# Tuning a nanobody against an S4 domain protein

The target is an RNA-binding S4 domain-containing protein from Eubacteriales.

Target sequence: MKQQISIDTPFIRLCDLLKYSGAAETGGQAKLVIQSGEVLVNGEVCTMRGKKLYHGDVAAYGGAEYEVCAPSSGSPAPEDPDTAAQPNTPHAGT

Starting nanobody, numbered sequentially along its chain: QVQLQESGGGLEQAGDSLRLSCAASGLIPNVAGSGWFRQAPGKEREFVAYIGVLTGSLYYTNSVKGRFTISRDNAKNTVYLQMNSLKPEDTAVYYCARIALRDSYGGREVYYYWGQGTQVTVSS

Structure prediction before any mutation:
């Protein structure tokens, strides 16, 4: 089963994606399954719980897939190009 | 020295079934899981199926879900890929892998032990 996970930032860290999606109940569980090689990112085993996942990236765990969906700017064109070039402050997912 | 050997590949018709086997000749420390990958001509190698050691969870790429099944026989140190309802787009060299984890200065690294590959060809 593939689930789309909407975020309001350019990326989400793998451990946070698992918690945010409900795939892992706790940060400790997320760390355990990632560091044990049970999680794939884009079809490759990933043990980096801080791996940054961007729009279109897919994490797989527990028989399900979680695709990151960063919202494209659906708002009107930004008024100031410098403001539009500064997306939401990147979350330091720790 | 560990070697992985795939077998069971061949020429099949669309709709047929085929079972691939992958035996390992020795011990690989800290194996996290086993997988099957495939590479069609002119394309990059792609993930097909994975079985994790910790939970036994099964993962499949979307194009094979419901048709392919990965399994393992720990006593024989062998991993299998049962391929049902074959399609011409399944034509590829299939590689098995054991995925091991190794500690390093940058954290835990993922290390793939690859087989030599077996050709599967599916004609219409």
């Amino acid at each position: 089963m593939k689930q789309q996970i909407s975020i309001d930032t350019p990326f989400i860290r793998l451990c946070d994606l698992l918690k945010y999606s409900g795939a892992a109940e706790t940060g400790g569980q997320a760390k355990l399954v990632i560091q044990s090689g049970e999680v794939l990112v884009n079809g490759e085993v990933c043990t980096m719980r801080g791996k940054k996942l961007y729009h279109g990236d897919v994490a797989a765990y527990g028989g399900a897939e979680y695709e990151v969906c960063a919202p494209s700017s659906g708002s009107p064109a930004p008024e100031d190009p410098d403001t539009a070039a500064q997306p939401n402050t990147p979350h330091a997912g720790t | 020295q560990v070697q992985l050997q795939e077998s069971g590949g061949g020429l099949e018709q669309a709709g047929d079934s085929l079972r691939l086997s992958c035996a390992a000749s020795g011990l690989i420390p800290n194996v996290a899981g086993s997988g099957w990958f495939r590479q069609a001509p002119g394309k990059e190698r792609e993930f097909v199926a994975y079985i994790g050691v910790l939970t036994g969870s099964l993962y499949y790429t979307n194009s094979v879900k419901g048709r392919f099944t990965i399994s393992r026989d720990n006593a024989k140190n062998t991993v299998y890929l049962q391929m049902n309802s074959l399609k011409p787009e399944d034509t590829a060299v299939y590689y098995c892998a054991r995925i091991a984890l190794r500690d390093s200065y940058g954290g835990r690294e993922v290390y793939y032990y690859w087989g030599q590959g077996t050709q599967v060809t599916v004609s219409s």

All structures and binding effects here are computed rather than measured, and may be mistaken.

## The CDR loops around target Ser36 to Leu40

Is the leucine 101 to tyrosine mutant an improvement over the starting nanobody?

Prediction: No, it's a step backward. In CDR3, Leu101 rests against target Ser36 and Thr47. The mutant cannot be placed reliably, perhaps because a large, rigid ring fits this spot poorly. The starting design remains the parent, the best design so far.

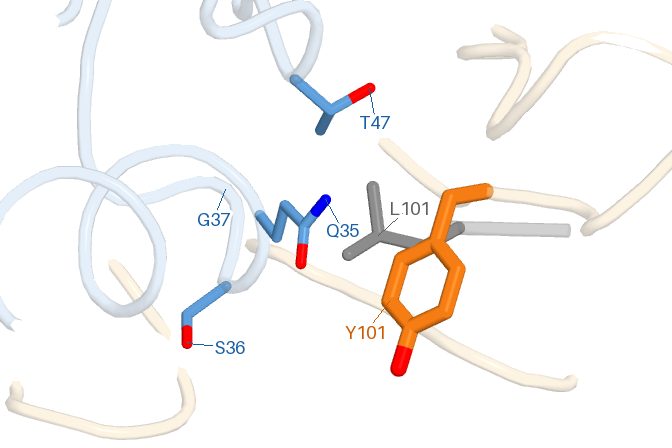
Leucine 101 to tyrosine near target Ser36 and Thr47, with the old side chain gray, the new one orange and target residues blue. The close-ups each come from a single predicted structure, whose polar contacts are dashed; the discussion ignores those that don't recur across predictions.

Is it true that tyrosine 50 to histidine would leave binding unaffected?

Prediction: No, binding would rise sharply. In CDR2, Tyr50 hydrogen-bonds to the backbone of target Gly37 and touches Leu40 and Val45; the smaller histidine keeps only Leu40. Several contacts with target Glu38 also go, but binder Tyr59 gains a hydrogen bond to the target's Gly63 backbone, and CDR3 adds packing against target Gly37 and Thr47. The smaller ring may let the whole interface settle differently. This mutant becomes the parent.

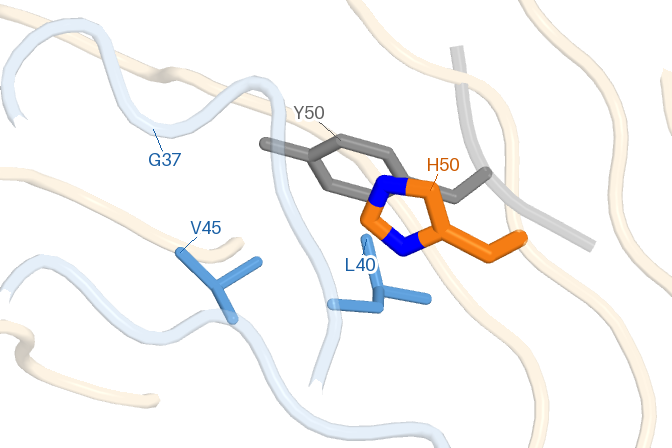
Tyrosine 50 to histidine, with target Gly37, Leu40 and Val45.

May I ask whether leucine 54 to isoleucine is bad news for binding?

Prediction: No, it's good news. Both side chains lie against target Glu38, so the contacts do not explain the gain. Ile54 is carried forward.

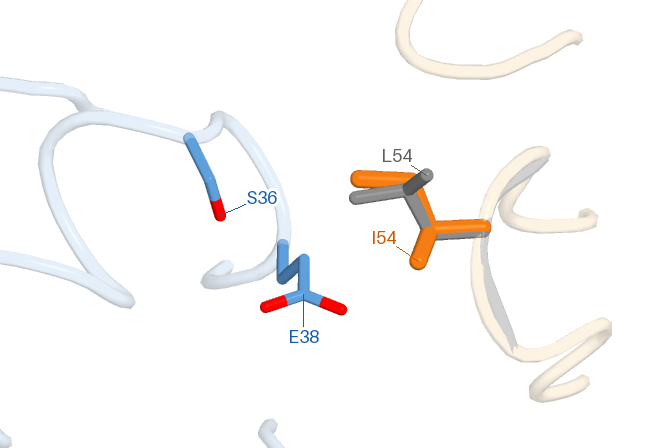
Leucine 54 to isoleucine beside target Ser36 and Glu38.

## CDR3 against target Val45 and Thr47

Does isoleucine 99 to alanine compromise recognition of the target?

Prediction: Yes, severely. Ile99 makes a hydrophobic contact with target Val45, and the mutant has no dependable binding position. With this parent's surrounding residues, a lone methyl group may leave too much space unfilled.

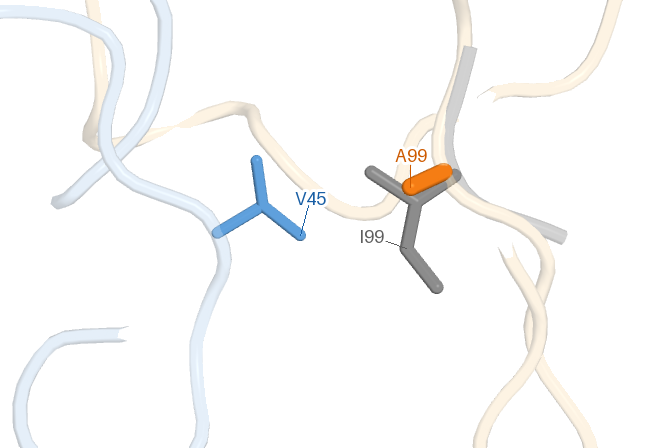
Isoleucine 99 to alanine beside target Val45.

What is the verdict on valine 110 to methionine: tighter, looser or the same binding?

Prediction: Much looser. Compact Val110 touches both target Val45 and Thr47. The mutant's placement is uncertain, and the longer, more flexible methionine plausibly crowds this patch.

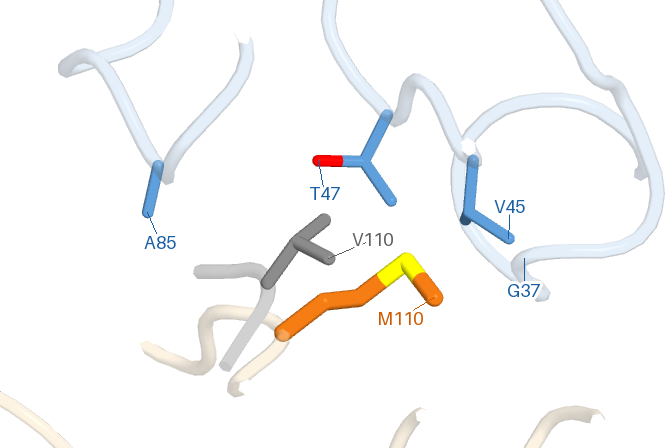
Valine 110 to methionine, with target Gly37, Val45 and Thr47.

Does the arginine 108 to alanine mutant hold the target more tightly?

Prediction: Seemingly not; its grip loosens greatly. Arg108 leans on target Thr47 and hydrogen-bonds to it through its own backbone. Alanine could in principle keep that bond, yet no convincing complex emerges, suggesting that side-chain packing or loop shape also matters.

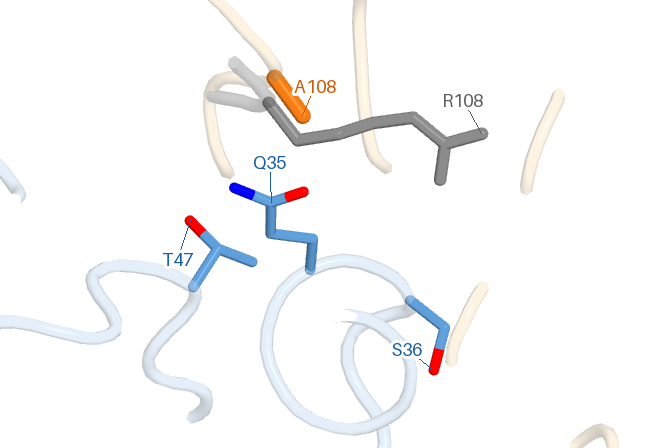
Arginine 108 to alanine near target Gln35, Ser36 and Thr47.

## Across the CDR2 and CDR3 surface

Is the tyrosine 59 to asparagine mutant an improvement over the parent?

Prediction: No, it's a long step backward. Tyr59 nestles among target Leu40, Ala60, Tyr61 and Gly63, and hydrogen-bonds to the backbone of Tyr61, Gly62 and Gly63. Asparagine is probably too short to do both jobs, and the mutant finds no clear seat.

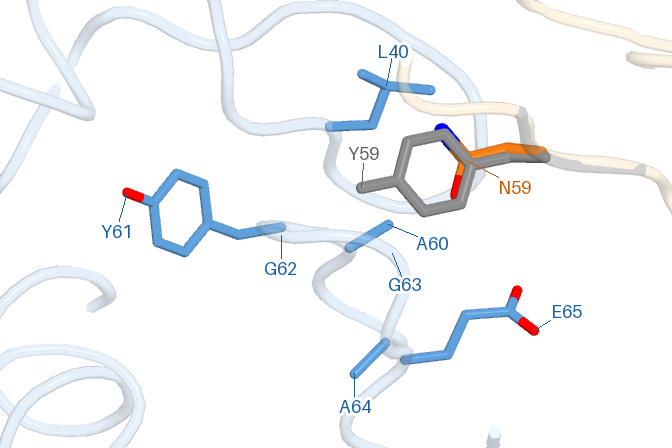
Tyrosine 59 to asparagine, with target Leu40 and Ala60 through Glu65.

Would serine 57 to asparagine, together with tyrosine 112 to phenylalanine, leave binding unaffected?

Prediction: No, binding would drop steeply. Ser57 only grazes target Gly62 and Gly63, while Tyr112 hydrogen-bonds to the backbone of target Val45. Phenylalanine lacks the hydroxyl for that bond, a plausible cause, but with two mutations and no trustworthy structure, neither can be singled out.

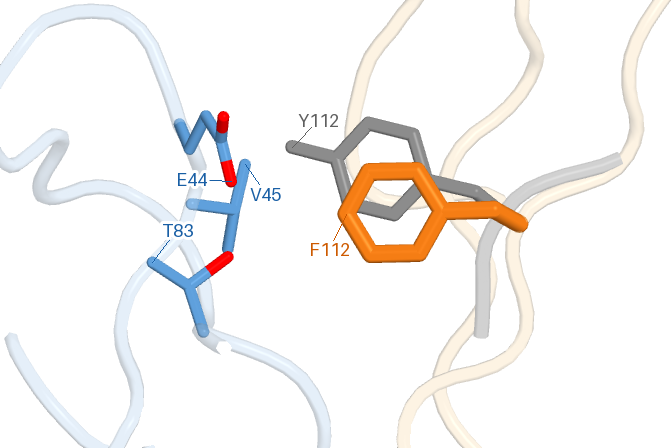
Tyrosine 112 to phenylalanine near target Glu44 and Val45.

Is pairing isoleucine 54 to asparagine with leucine 101 to serine bad news for binding?

Prediction: Yes, very bad news. Ile54 covers target Glu38, and Leu101 meets target Ser36 and Gly37. Polar replacements may weaken the packing in both loops, though the mutant's arrangement is unresolved and either mutation could be responsible.

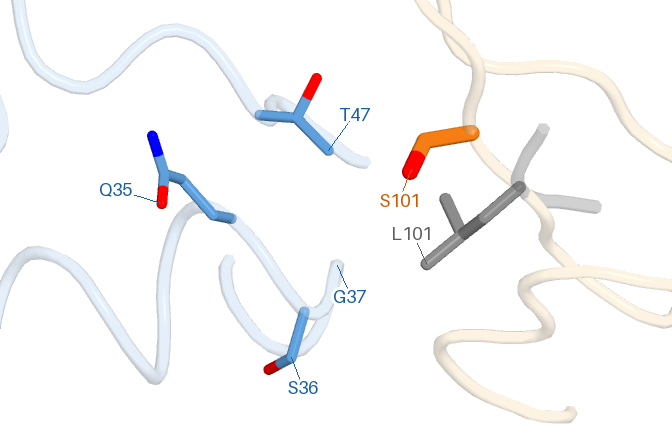
Leucine 101 to serine, with target Gln35, Ser36, Gly37 and Thr47.

Does tyrosine 112 to arginine compromise recognition?

Prediction: Yes, recognition is badly compromised. Tyrosine presents its hydroxyl to the target's Val45 backbone from a rigid ring. Arginine can donate hydrogen bonds too, but its flexible, charged chain may not reproduce that geometry, and no reliable complex results.

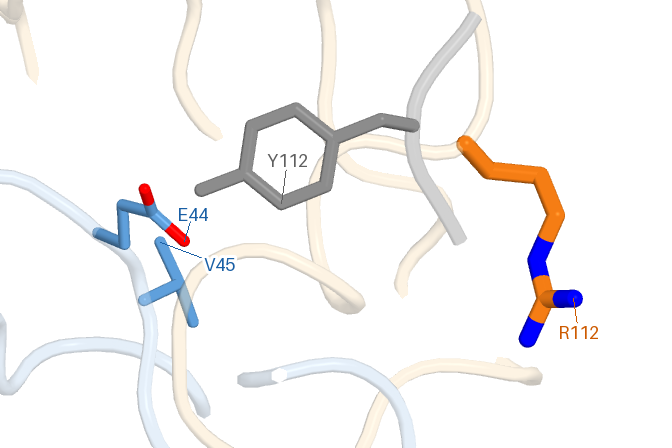
Tyrosine 112 to arginine beside target Glu44 and Val45.

Does histidine 50 to tryptophan give tighter, looser or the same binding?

Prediction: Far looser. His50 sits against target Leu40, whereas the tryptophan mutant cannot be positioned with any certainty. Since histidine also outperforms tyrosine, room here appears limited.

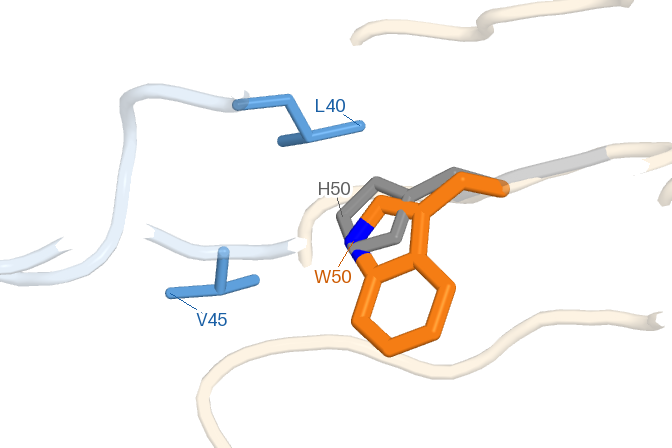
Histidine 50 to tryptophan, with target Leu40 and Val45.

Does the mutant combining serine 57 to alanine and arginine 108 to proline hold on more tightly?

Prediction: Seemingly yes. Ala57 just brushes target Gly63. Pro108 retains arginine's packing and backbone hydrogen bond with target Thr47, and adds contact with Gln35. Its ring may supply surface and stiffness that alanine at 108 cannot, although the gain belongs to the pair. Both mutations enter the parent.

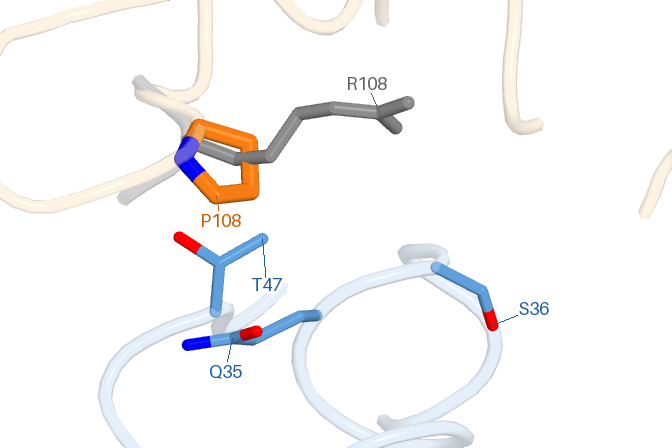
Arginine 108 to proline near target Gln35, Ser36 and Thr47.

Is the combination of isoleucine 99 to alanine, leucine 101 to isoleucine and tyrosine 111 to phenylalanine an improvement?

Prediction: Yes, an improvement. Ala99 still reaches target Val45, Ile101 keeps target Gly37 but leaves Ser36, and position 111 has no lasting target contact either way. Binder Phe37 and Tyr112 now both press on target Glu44. Ala99 alone is harmful in an earlier parent, so its effect seems to depend on the surrounding residues. All three mutations are kept.

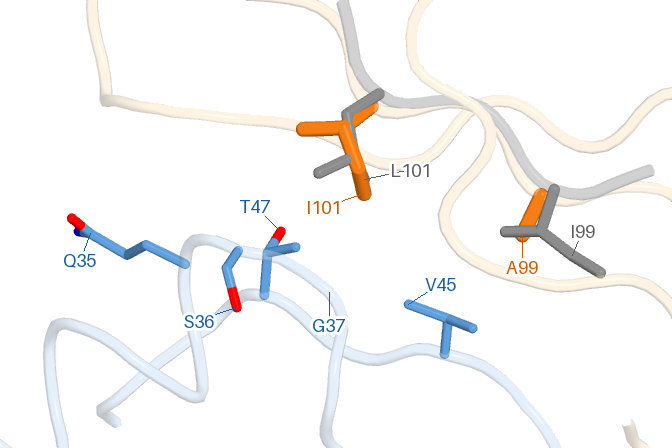
Leucine 101 to isoleucine and isoleucine 99 to alanine, with target Ser36, Gly37 and Val45.

## CDR2 at the target's Gly62 and Gly63 loop

Is it true that alanine 57 to glycine would leave binding unaffected?

Prediction: No, binding would drop. The faint contact with target Gly63 disappears. That loss explains little by itself, but glycine may also make CDR2 floppier.

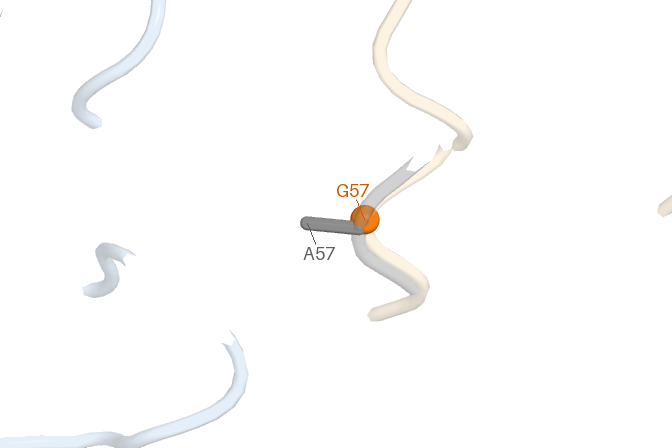
Alanine 57 to glycine in the binder.

Might tyrosine 59 to tryptophan be bad news for binding?

Prediction: Yes, very bad news. Tryptophan keeps all of tyrosine's packing partners and adds target Ala64, but loses the hydrogen bonds to the target backbone at Tyr61, Gly62 and Gly63. Extra aromatic surface apparently cannot replace them.

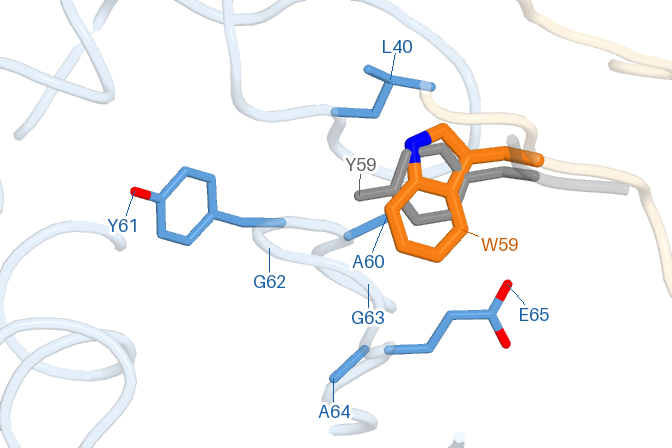
Tyrosine 59 to tryptophan, with target Leu40 and Ala60 through Glu65.

Does tyrosine 59 to threonine compromise recognition?

Prediction: Yes, greatly. Threonine touches only target Leu40 and makes none of tyrosine's hydrogen bonds; a new contact between binder Ala57 and target Gly62 does not compensate. The hydroxyl seems to need tyrosine's reach.

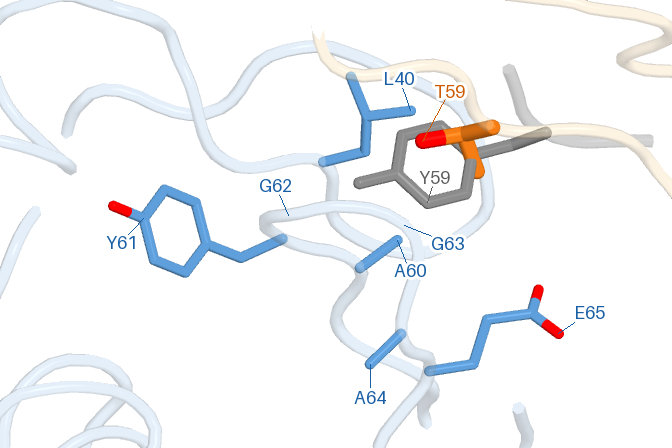
Tyrosine 59 to threonine near target Leu40 and Ala60 through Glu65.

## The base of CDR3

What is the verdict on alanine 99 to isoleucine: tighter, looser or the same?

Prediction: Looser. Either residue contacts target Val45, but with isoleucine, binder Tyr112 loses its packing against target Glu44. This reversal isolates Ala99 as helpful in the present loop, possibly because it lets Tyr112 approach the target more closely. The parent keeps alanine.

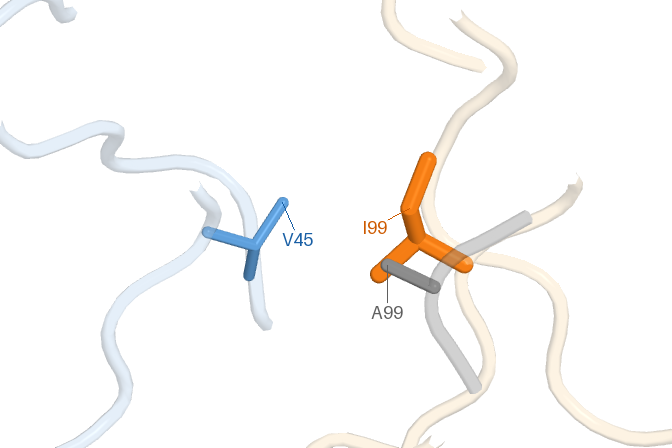
Alanine 99 to isoleucine beside target Val45.

## The whole interface

The best design carries His50, Ile54, Ala57, Ala99, Ile101, Pro108 and Phe111, and is predicted to bind far better than the start.

Final sequence: QVQLQESGGGLEQAGDSLRLSCAASGLIPNVAGSGWFRQAPGKEREFVAHIGVITGALYYTNSVKGRFTISRDNAKNTVYLQMNSLKPEDTAVYYCARAAIRDSYGGPEVFYYWGQGTQVTVSS

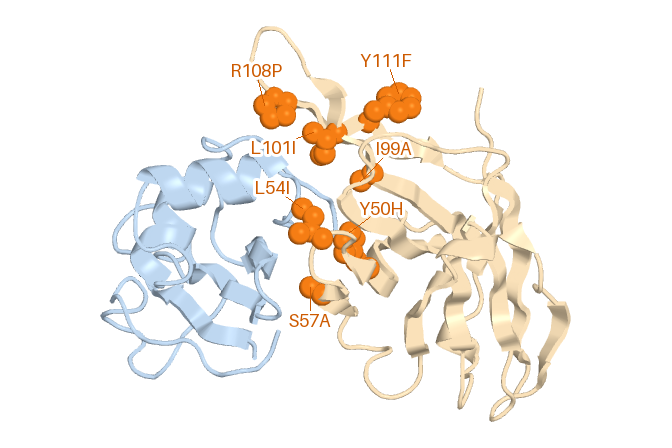
The final complex, with the target pale blue, the binder pale orange and side chains that differ from the start as orange spheres.

The predictions favor two binder tyrosines that reach the target's backbone. Tyr59 bonds to the stretch from target Tyr61 to Gly63, and asparagine, threonine and tryptophan all fall far short there. Tyr112 bonds to target Val45 and lies against Glu44; arginine is a poor substitute, and phenylalanine, tried only in a pair, is suspect. In the framework, binder Phe37 and Phe47 meet target Glu44 and Gly43, and binder Lys65 forms a salt bridge with target Glu65, though no mutant tests these.

Around the tyrosines, the modelled interface prefers compact side chains: His50 on target Leu40, Ile54 on target Glu38, Val110 on target Val45 and Thr47, and leucine or isoleucine at 101 over target Gly37. Pro108 with Ala57 is favored, as is Ala99, but only alongside the other later mutations. The predictions argue against larger rings at 50, tyrosine at 101, methionine at 110, alanine at 108 and glycine at 57.